Reading an antibody interface, substitution by substitution

The target is a cupin domain-containing protein from Bacteroidota: MLLRTNVKINIMRQFIGALVVWLASMAALQAQSVRHLTLDTMATQQLSAGITRRMASGNSATFGYFTMQRGAVVPLHHHPNEQYTFILQGSVKVTIQEQTYVVKAGEVLLIPAHVPHRFECLEDGTIDLDFFAPQREDWINGTDQYFQK

The starting binder is an antibody Fv, each chain numbered sequentially: VH: QVQLPESGPRLVKPSETLSLTCSVSGESISNRYVSWTWIRQHPGKGLEWIGNIFSSGYTQYSPSLKTRLTISIDTSKNQFYLRLNSATAADTAVYYCARNKHISIGFGYGGITIDVWGQGTTVTVSS VL: DIVMTQSPLSLPVTPGEPASISCRSSQSLDDDDDESTLDWYLQKPGQSPQLLIYLTSNRFSGVPDRFSGSGSGTYFTLKISRVEAEDVGVYYCMQGSVTSPTFGQGTKVEIK

Predicted structure:
């Protein structure tokens, strides 16, 4: 009676390989499925003194949930994404093209693509919810270095 | 390879409009992560930034030229343009178009770096 | 506008020796309020400018390792460890602010 141990091991290696590819494919498909997220348990990234971010992205959009302290500054910057800034708590001062906007709880500021903007937090515990379309590719890649040579 | 040839009249009369075209090849002008720039260099002088345009049509202009300056983009022709109204002899220069690469700063793109330059075209403003 | 001041404005060099060019900004480029970059460009005789150094110290693709950049705040330096004949031309620093980039006056490097 011949023992077929090598054949069984080879079949298991192929099955494990196929399972790994299938699991990776399901992870990509899960990025396109229904997701139920809880802000309190989402990963929090400290971006600078007085600014934290929680974020999630679909294929077409990204949101960023920011907690900010008085005097914290988001430096002047731009991005290709339209930005919808909802202030849920507290207030910020937004500078755009020499114009300033004080955006308070319950107010929204719409910032077009590529328009440079600077934020200064006016109150401790400010909560700033930003939506972006298209998705924030720079945030999704997880890199601060975007080299286009 | 990205190339940015400038074209347009080399002689412009005072009070007329200086008009230049930059034809972008090797890349789509609609790239959302770059922007397109005009720079000039007066005879025997240094470089002067004129202005910038994104594929969205958003523009940024040098304060000293803003009242006379229009930069525009035509994504279907892969071209962007410079118009400088009411030309004077002081506008005599070599004009460059260029590509800006933007640097990530975590919140978005903060810095400007010019990584591709056109060959330059000399424009003379005289009677 | 941020004023960029280069020193020296003229730099005669001997091939094989080091060279150094400084660039000073009228305000800090490290300020959290307005993120700016510091770049170096070379314009060789009869040519368009070309990027050498970006983000203070990063060599652009194809730039020899004899070029190096350093600095922070308001003071920045470009160094050439051993000047070669092909390095002649006018060197410009540039601050790349989001809305209004500005160039230094240029430093002309030429062989003695």

Every structure and outcome here is a computed prediction, not a laboratory measurement.

Suppose serine stands in place of H:His102, which hydrogen-bonds to and rests against the target's His78 (H: and L: mark the binder's heavy and light chains; target residues have no prefix). Would that be an upgrade for binding? No, the prediction is more of a wash. Serine keeps the hydrogen bond without the packing, suggesting the ring is dispensable. The starting design remains the reference, the best so far.

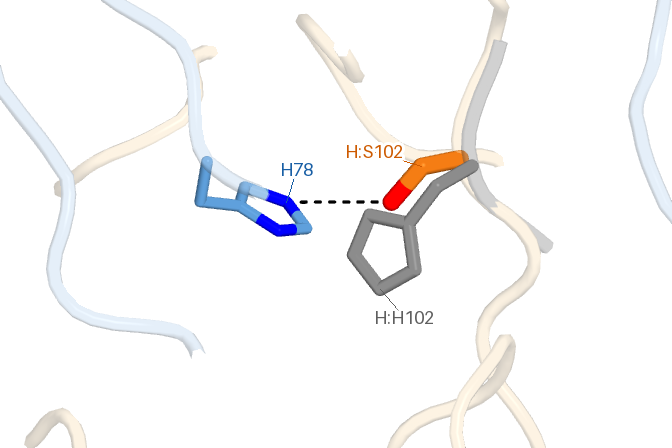
Serine in place of H:His102 beside His78, with the old side chain gray, the new one orange and target residues blue. Throughout, dashed lines are the polar contacts of just the one model drawn; a bond that most other predictions lack is treated as absent in the text.

Would leucine in place of H:Phe54, with lysine in place of H:His102, make the binder better? Both original residues contact His78, and the phenylalanine also meets His114. Probably not; it looks far worse. No reliable binding pose emerges. Removing both rings beside His78 may be too much, though either substitution could be responsible.

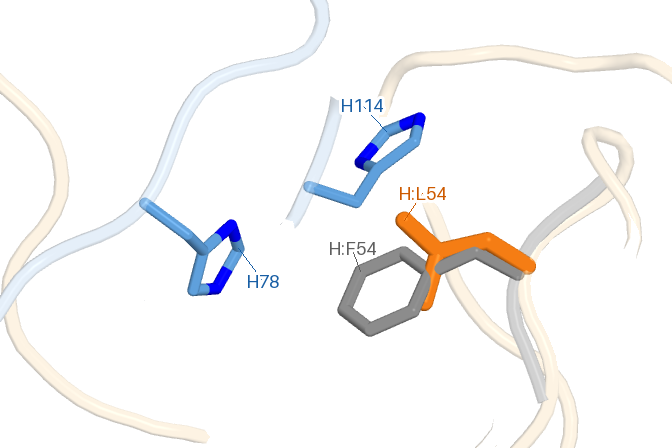
Leucine in place of H:Phe54 near His78 and His114, with the variant overlaid on the earlier pose.

H:Tyr109, in CDR-H3, forms a backbone hydrogen bond with His78 and lies against His78, His79, Pro80 and Asp138. Would glutamate in its place likely compromise the binder's hold? Yes, severely, by prediction. This variant also cannot be placed with confidence. Glutamate plausibly fails by removing a broad ring and bringing negative charge toward Asp138.

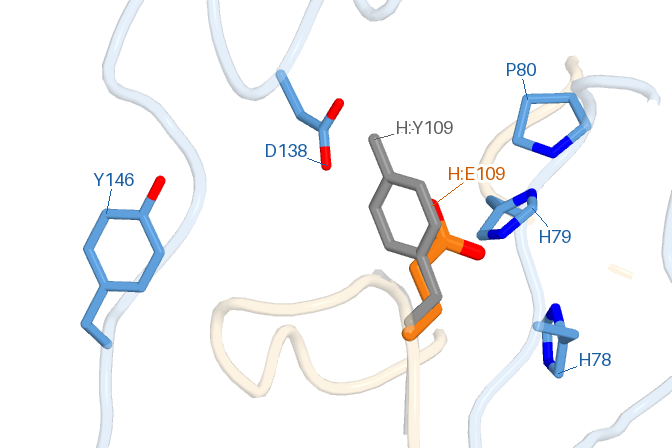
Glutamate in place of H:Tyr109, with His78, His79, Pro80 and Asp138.

Predict the direction in which phenylalanine in place of L:Glu35, which rests on Pro75, shifts affinity. Upward; predicted affinity rises, and this variant becomes the reference. The new ring finds no lasting target contact, and H:His102 loses its hydrogen bond to His78, so the contacts do not explain the gain. Removing a charge from the very acidic CDR-L1 might help.

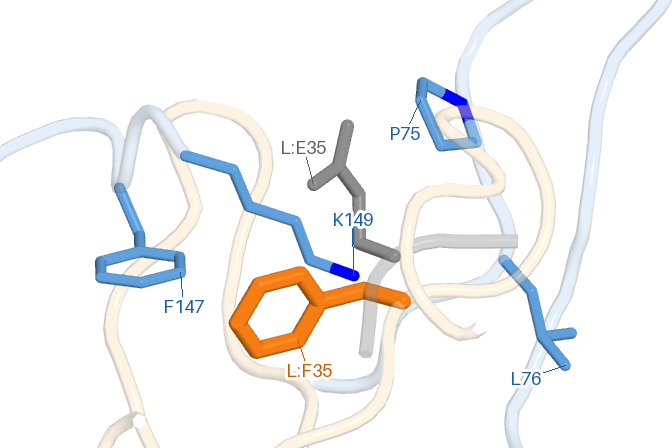
Phenylalanine in place of L:Glu35, with Pro75, Leu76, Phe147 and Lys149.

Suppose we put methionine in place of H:Ile112 and aspartate in place of L:Leu29, neither of which steadily touches the target. Would that be an upgrade? Yes, a predicted upgrade, and both carry forward. Methionine just grazes Tyr146, aspartate makes no steady contact, and L:Val98 now reaches His77. The benefit may be indirect, through loop shape, and cannot be assigned to either substitution.

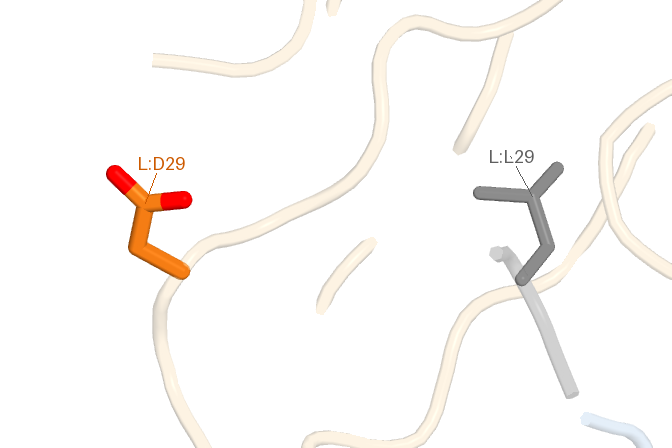
Aspartate in place of L:Leu29, with the old binder overlaid on the new pose and no target residue near enough to draw.

Would threonine in place of H:Arg32, with arginine in place of L:Tyr54, make the binder better? H:Arg32 contacts Pro80 and Pro134 and bonds through its backbone to His114; L:Tyr54 lies against Tyr146 and Phe147, hydrogen-bonding to the latter's backbone. Probably, yes, and this becomes the reference. The pose shifts. Threonine retains Pro80 and His114, the new arginine has no steady partner, and H:Lys101 and H:Thr113 leave Phe147, while L:Asp33 settles against Arg118. The new seating may matter more than either side chain.

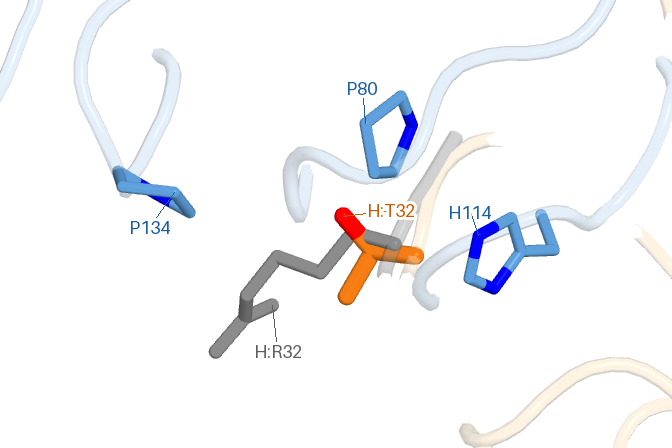
Threonine in place of H:Arg32, with Pro80, His114 and Pro134.

Would glycine in place of H:Ser56, with phenylalanine in place of H:Tyr109, likely compromise the hold? The serine hydrogen-bonds to His114, and the tyrosine spans His78 to Pro80 and Asp138. Yes, the modelled hold is far weaker. Glycine loses the hydrogen bond. Phenylalanine keeps His78 and Pro80 but loses His79 and Asp138, while H:Thr32 releases His114, L:Asp33 stops packing on Arg118 and L:Val98 leaves His77. Either missing hydroxyl could matter.

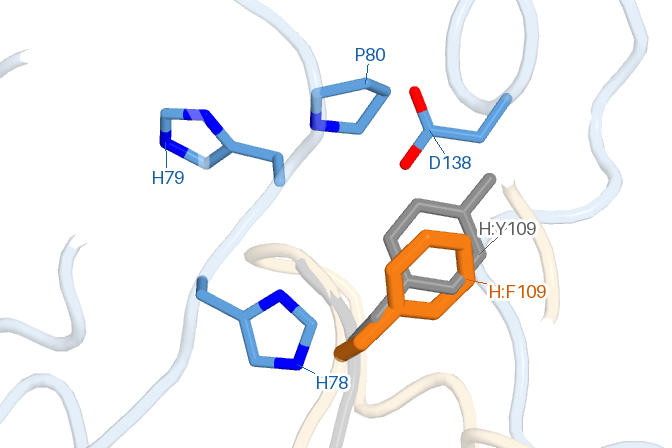
Phenylalanine in place of H:Tyr109, with His78, His79, Pro80 and Asp138.

Predict how affinity shifts with glutamate in place of both H:Tyr109, with those same contacts, and L:Val98, which sits against Leu76, His77 and Pro116. Downward; predicted affinity drops sharply. Both glutamates hydrogen-bond to His78, but H:Glu109 loses His79 and Pro80 and lies near the like-charged Asp138, and L:Glu98 loses His77. New hydrogen bonds apparently cannot repay lost packing and repulsion. Since H:Glu109 already fares badly alone, L:Glu98 is hard to judge.

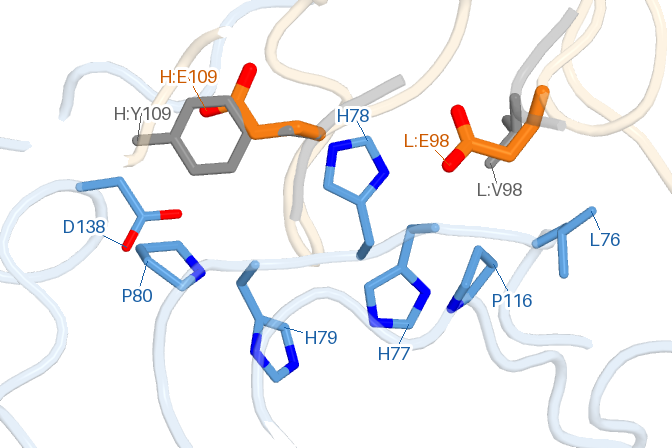
Glutamates in place of H:Tyr109 and L:Val98, with Leu76 through Pro80, Pro116 and Asp138.

Suppose we use proline in place of L:Asp32, which brushes Pro75, and asparagine in place of L:Asp34, which brushes Leu76 and Lys149. Would that be an upgrade? No, a predicted downgrade. Proline meets Val73, and asparagine has no steady contact. L:Asp33 trades its packing on Arg118 for Leu76, L:Phe35 meets Pro75, and L:Val98 loses His77. The loop seems to settle less favorably despite its new contacts.

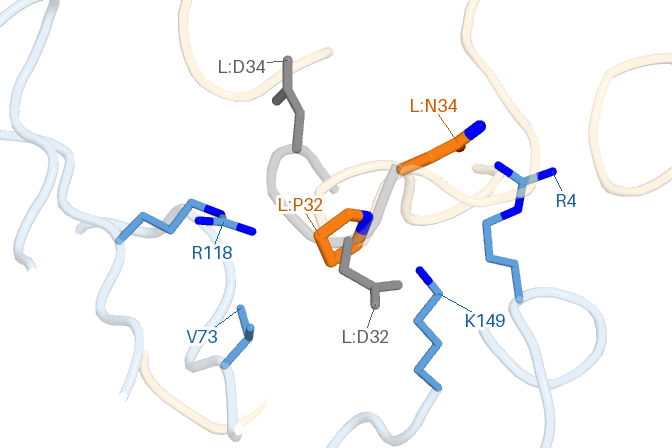
Proline and asparagine in place of L:Asp32 and L:Asp34, with Val73, Arg118 and Lys149 and the old binder overlaid on the new pose.

Would asparagine in place of H:Tyr58, with tryptophan in place of L:Ser36, make the binder better? The tyrosine hydrogen-bonds to Gln97 and covers His114, Val115 and Pro116; the serine has no steady contact. Probably not; it looks far worse. Asparagine reaches only His114, tryptophan finds no partner, and light-chain packing on Arg118, His77 and Pro116 thins. The lost aromatic surface is a likely cause, though tryptophan may also disturb its loop.

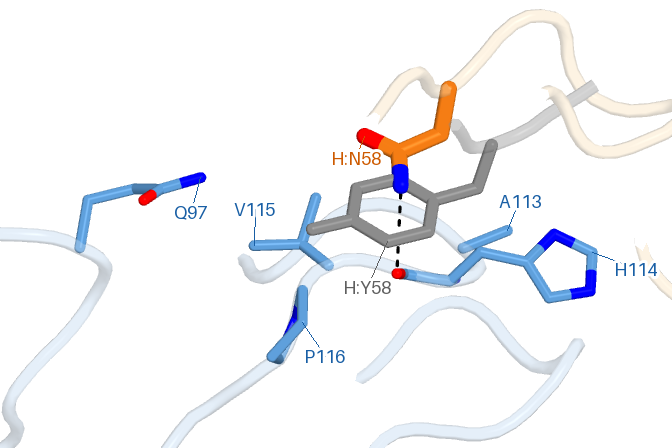
Asparagine in place of H:Tyr58, with Gln97, His114, Val115 and Pro116.

H:Gly108 lightly touches His77, His78, His79, Arg136 and Asp138. Would glutamine in its place likely compromise the hold? Yes, drastically, in the prediction. No dependable pose remains. There is probably no room for this side chain, or the loop needs a backbone shape that glycine allows.

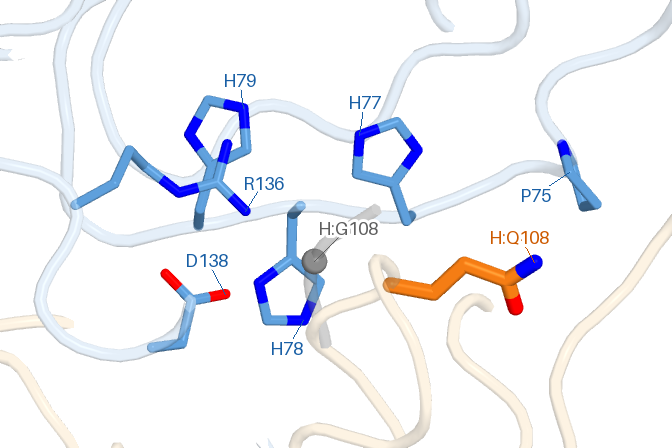
Glutamine in place of H:Gly108, with His77, His78, His79, Arg136 and Asp138.

Predict the shift in affinity with arginine in place of H:Phe54, which lies against His78 and His114, and threonine in place of L:Ser36, which has no steady partner. Downward; computed affinity falls steeply. Arginine keeps both contacts and adds a hydrogen bond to His78, threonine stays unengaged, and L:Asp34 gains a salt bridge to Arg118. However, H:Thr32 loses His114, H:Tyr33 loses Pro80 and H:Tyr58 loses its bond to Gln97. As the leucine variant also suggests, a flat ring may seat this region best, though neither variant isolates it.

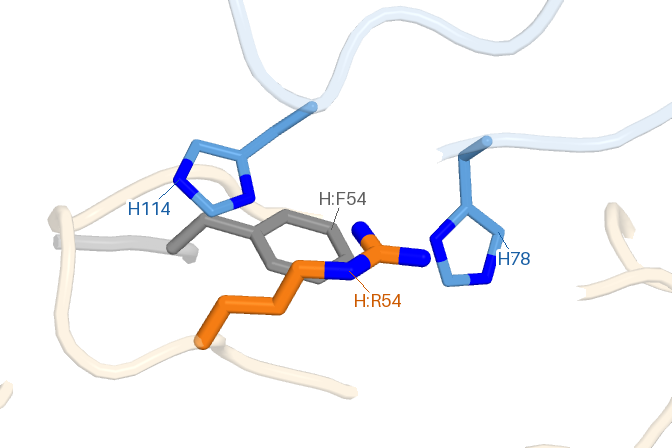
Arginine in place of H:Phe54, with His78 and His114.

Suppose glutamine goes in place of H:Phe107, which nestles among Leu47, Ile51, Val74, Pro75, His77 and Tyr146 and bonds through its backbone to His77 and Arg136. Would that be an upgrade? No, a downgrade is predicted. The backbone bonds survive, but Ile51, Pro75 and Tyr146 slip out of contact. A polar amide likely fills this largely hydrophobic pocket poorly.

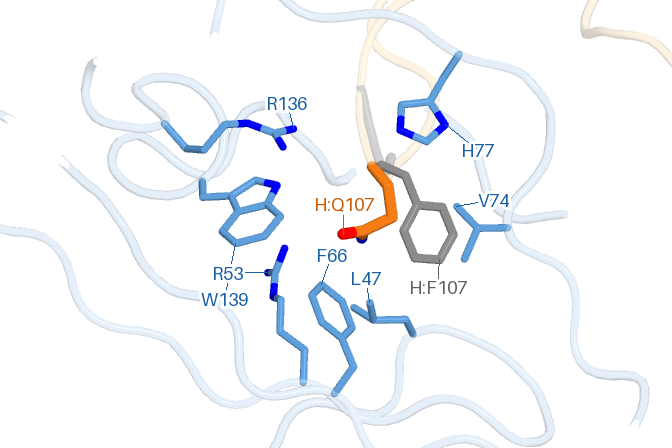
Glutamine in place of H:Phe107, with Leu47, Val74, His77 and Arg136.

Would glutamate in place of L:Phe35, with leucine in place of L:Ser36, make the binder better? In this reference the phenylalanine rests on Phe147, and the serine has no steady contact. Probably not; it looks far worse. Glutamate meets Lys149 instead, leucine finds no partner, and L:Val98 loses His77. This fits the earlier preference for phenylalanine, although leucine may contribute.

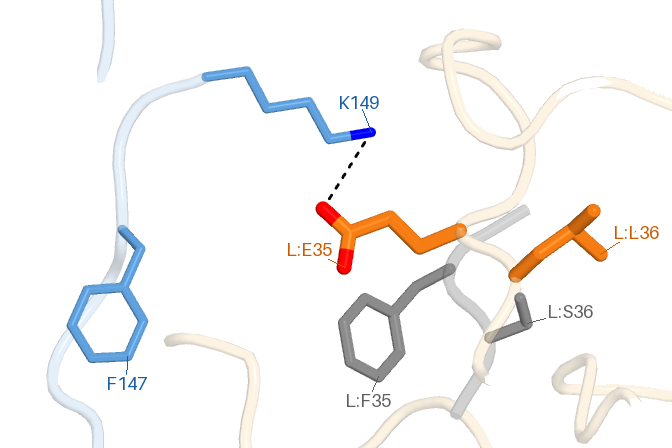
Glutamate and leucine in place of L:Phe35 and L:Ser36, with Phe147 and Lys149.

The best design overall carries H:Thr32, H:Met112, L:Asp29, L:Phe35 and L:Arg54. It is predicted to bind far better than the start, with a confidently modelled interface: VH: QVQLPESGPRLVKPSETLSLTCSVSGESISNTYVSWTWIRQHPGKGLEWIGNIFSSGYTQYSPSLKTRLTISIDTSKNQFYLRLNSATAADTAVYYCARNKHISIGFGYGGMTIDVWGQGTTVTVSS VL: DIVMTQSPLSLPVTPGEPASISCRSSQSDDDDDDFSTLDWYLQKPGQSPQLLIRLTSNRFSGVPDRFSGSGSGTYFTLKISRVEAEDVGVYYCMQGSVTSPTFGQGTKVEIK

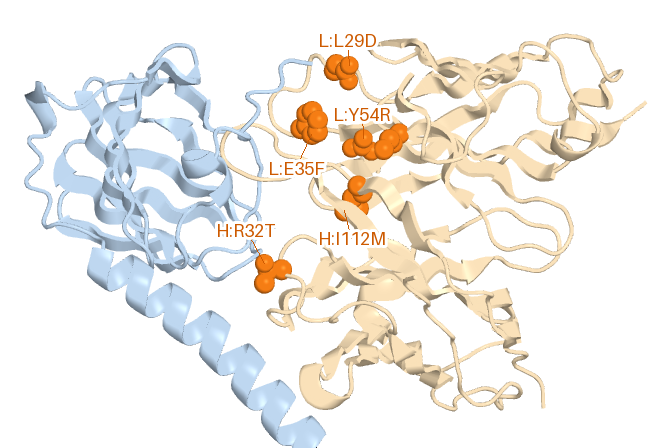
The final complex, with the target pale blue, the binder pale orange and substituted side chains as orange spheres.

The predictions favor a CDR-H3 that fits closely along the target's His77 to Pro80: a hydrophobic ring at H:107, glycine at H:108 and tyrosine at H:109, while H:102 accepts serine. Less certainly, since their substitutions come in pairs, they favor H:Phe54, H:Ser56 and H:Tyr58 around His114, and nonpolar L:Val98 against Leu76, His77 and Pro116. In CDR-L1, they favor phenylalanine over glutamate at L:35, and the best design keeps L:Asp33 salt-bridged to Arg118.

They argue against negative charge beside Asp138, bulk at H:108, and trading broad aromatic packing for an extra hydrogen bond. Replacing L:Ser36 also warrants caution, though it is never tested alone. Positions with little direct contact remain worth exploring, since the predicted gains come with few new contacts from the substituted residues themselves.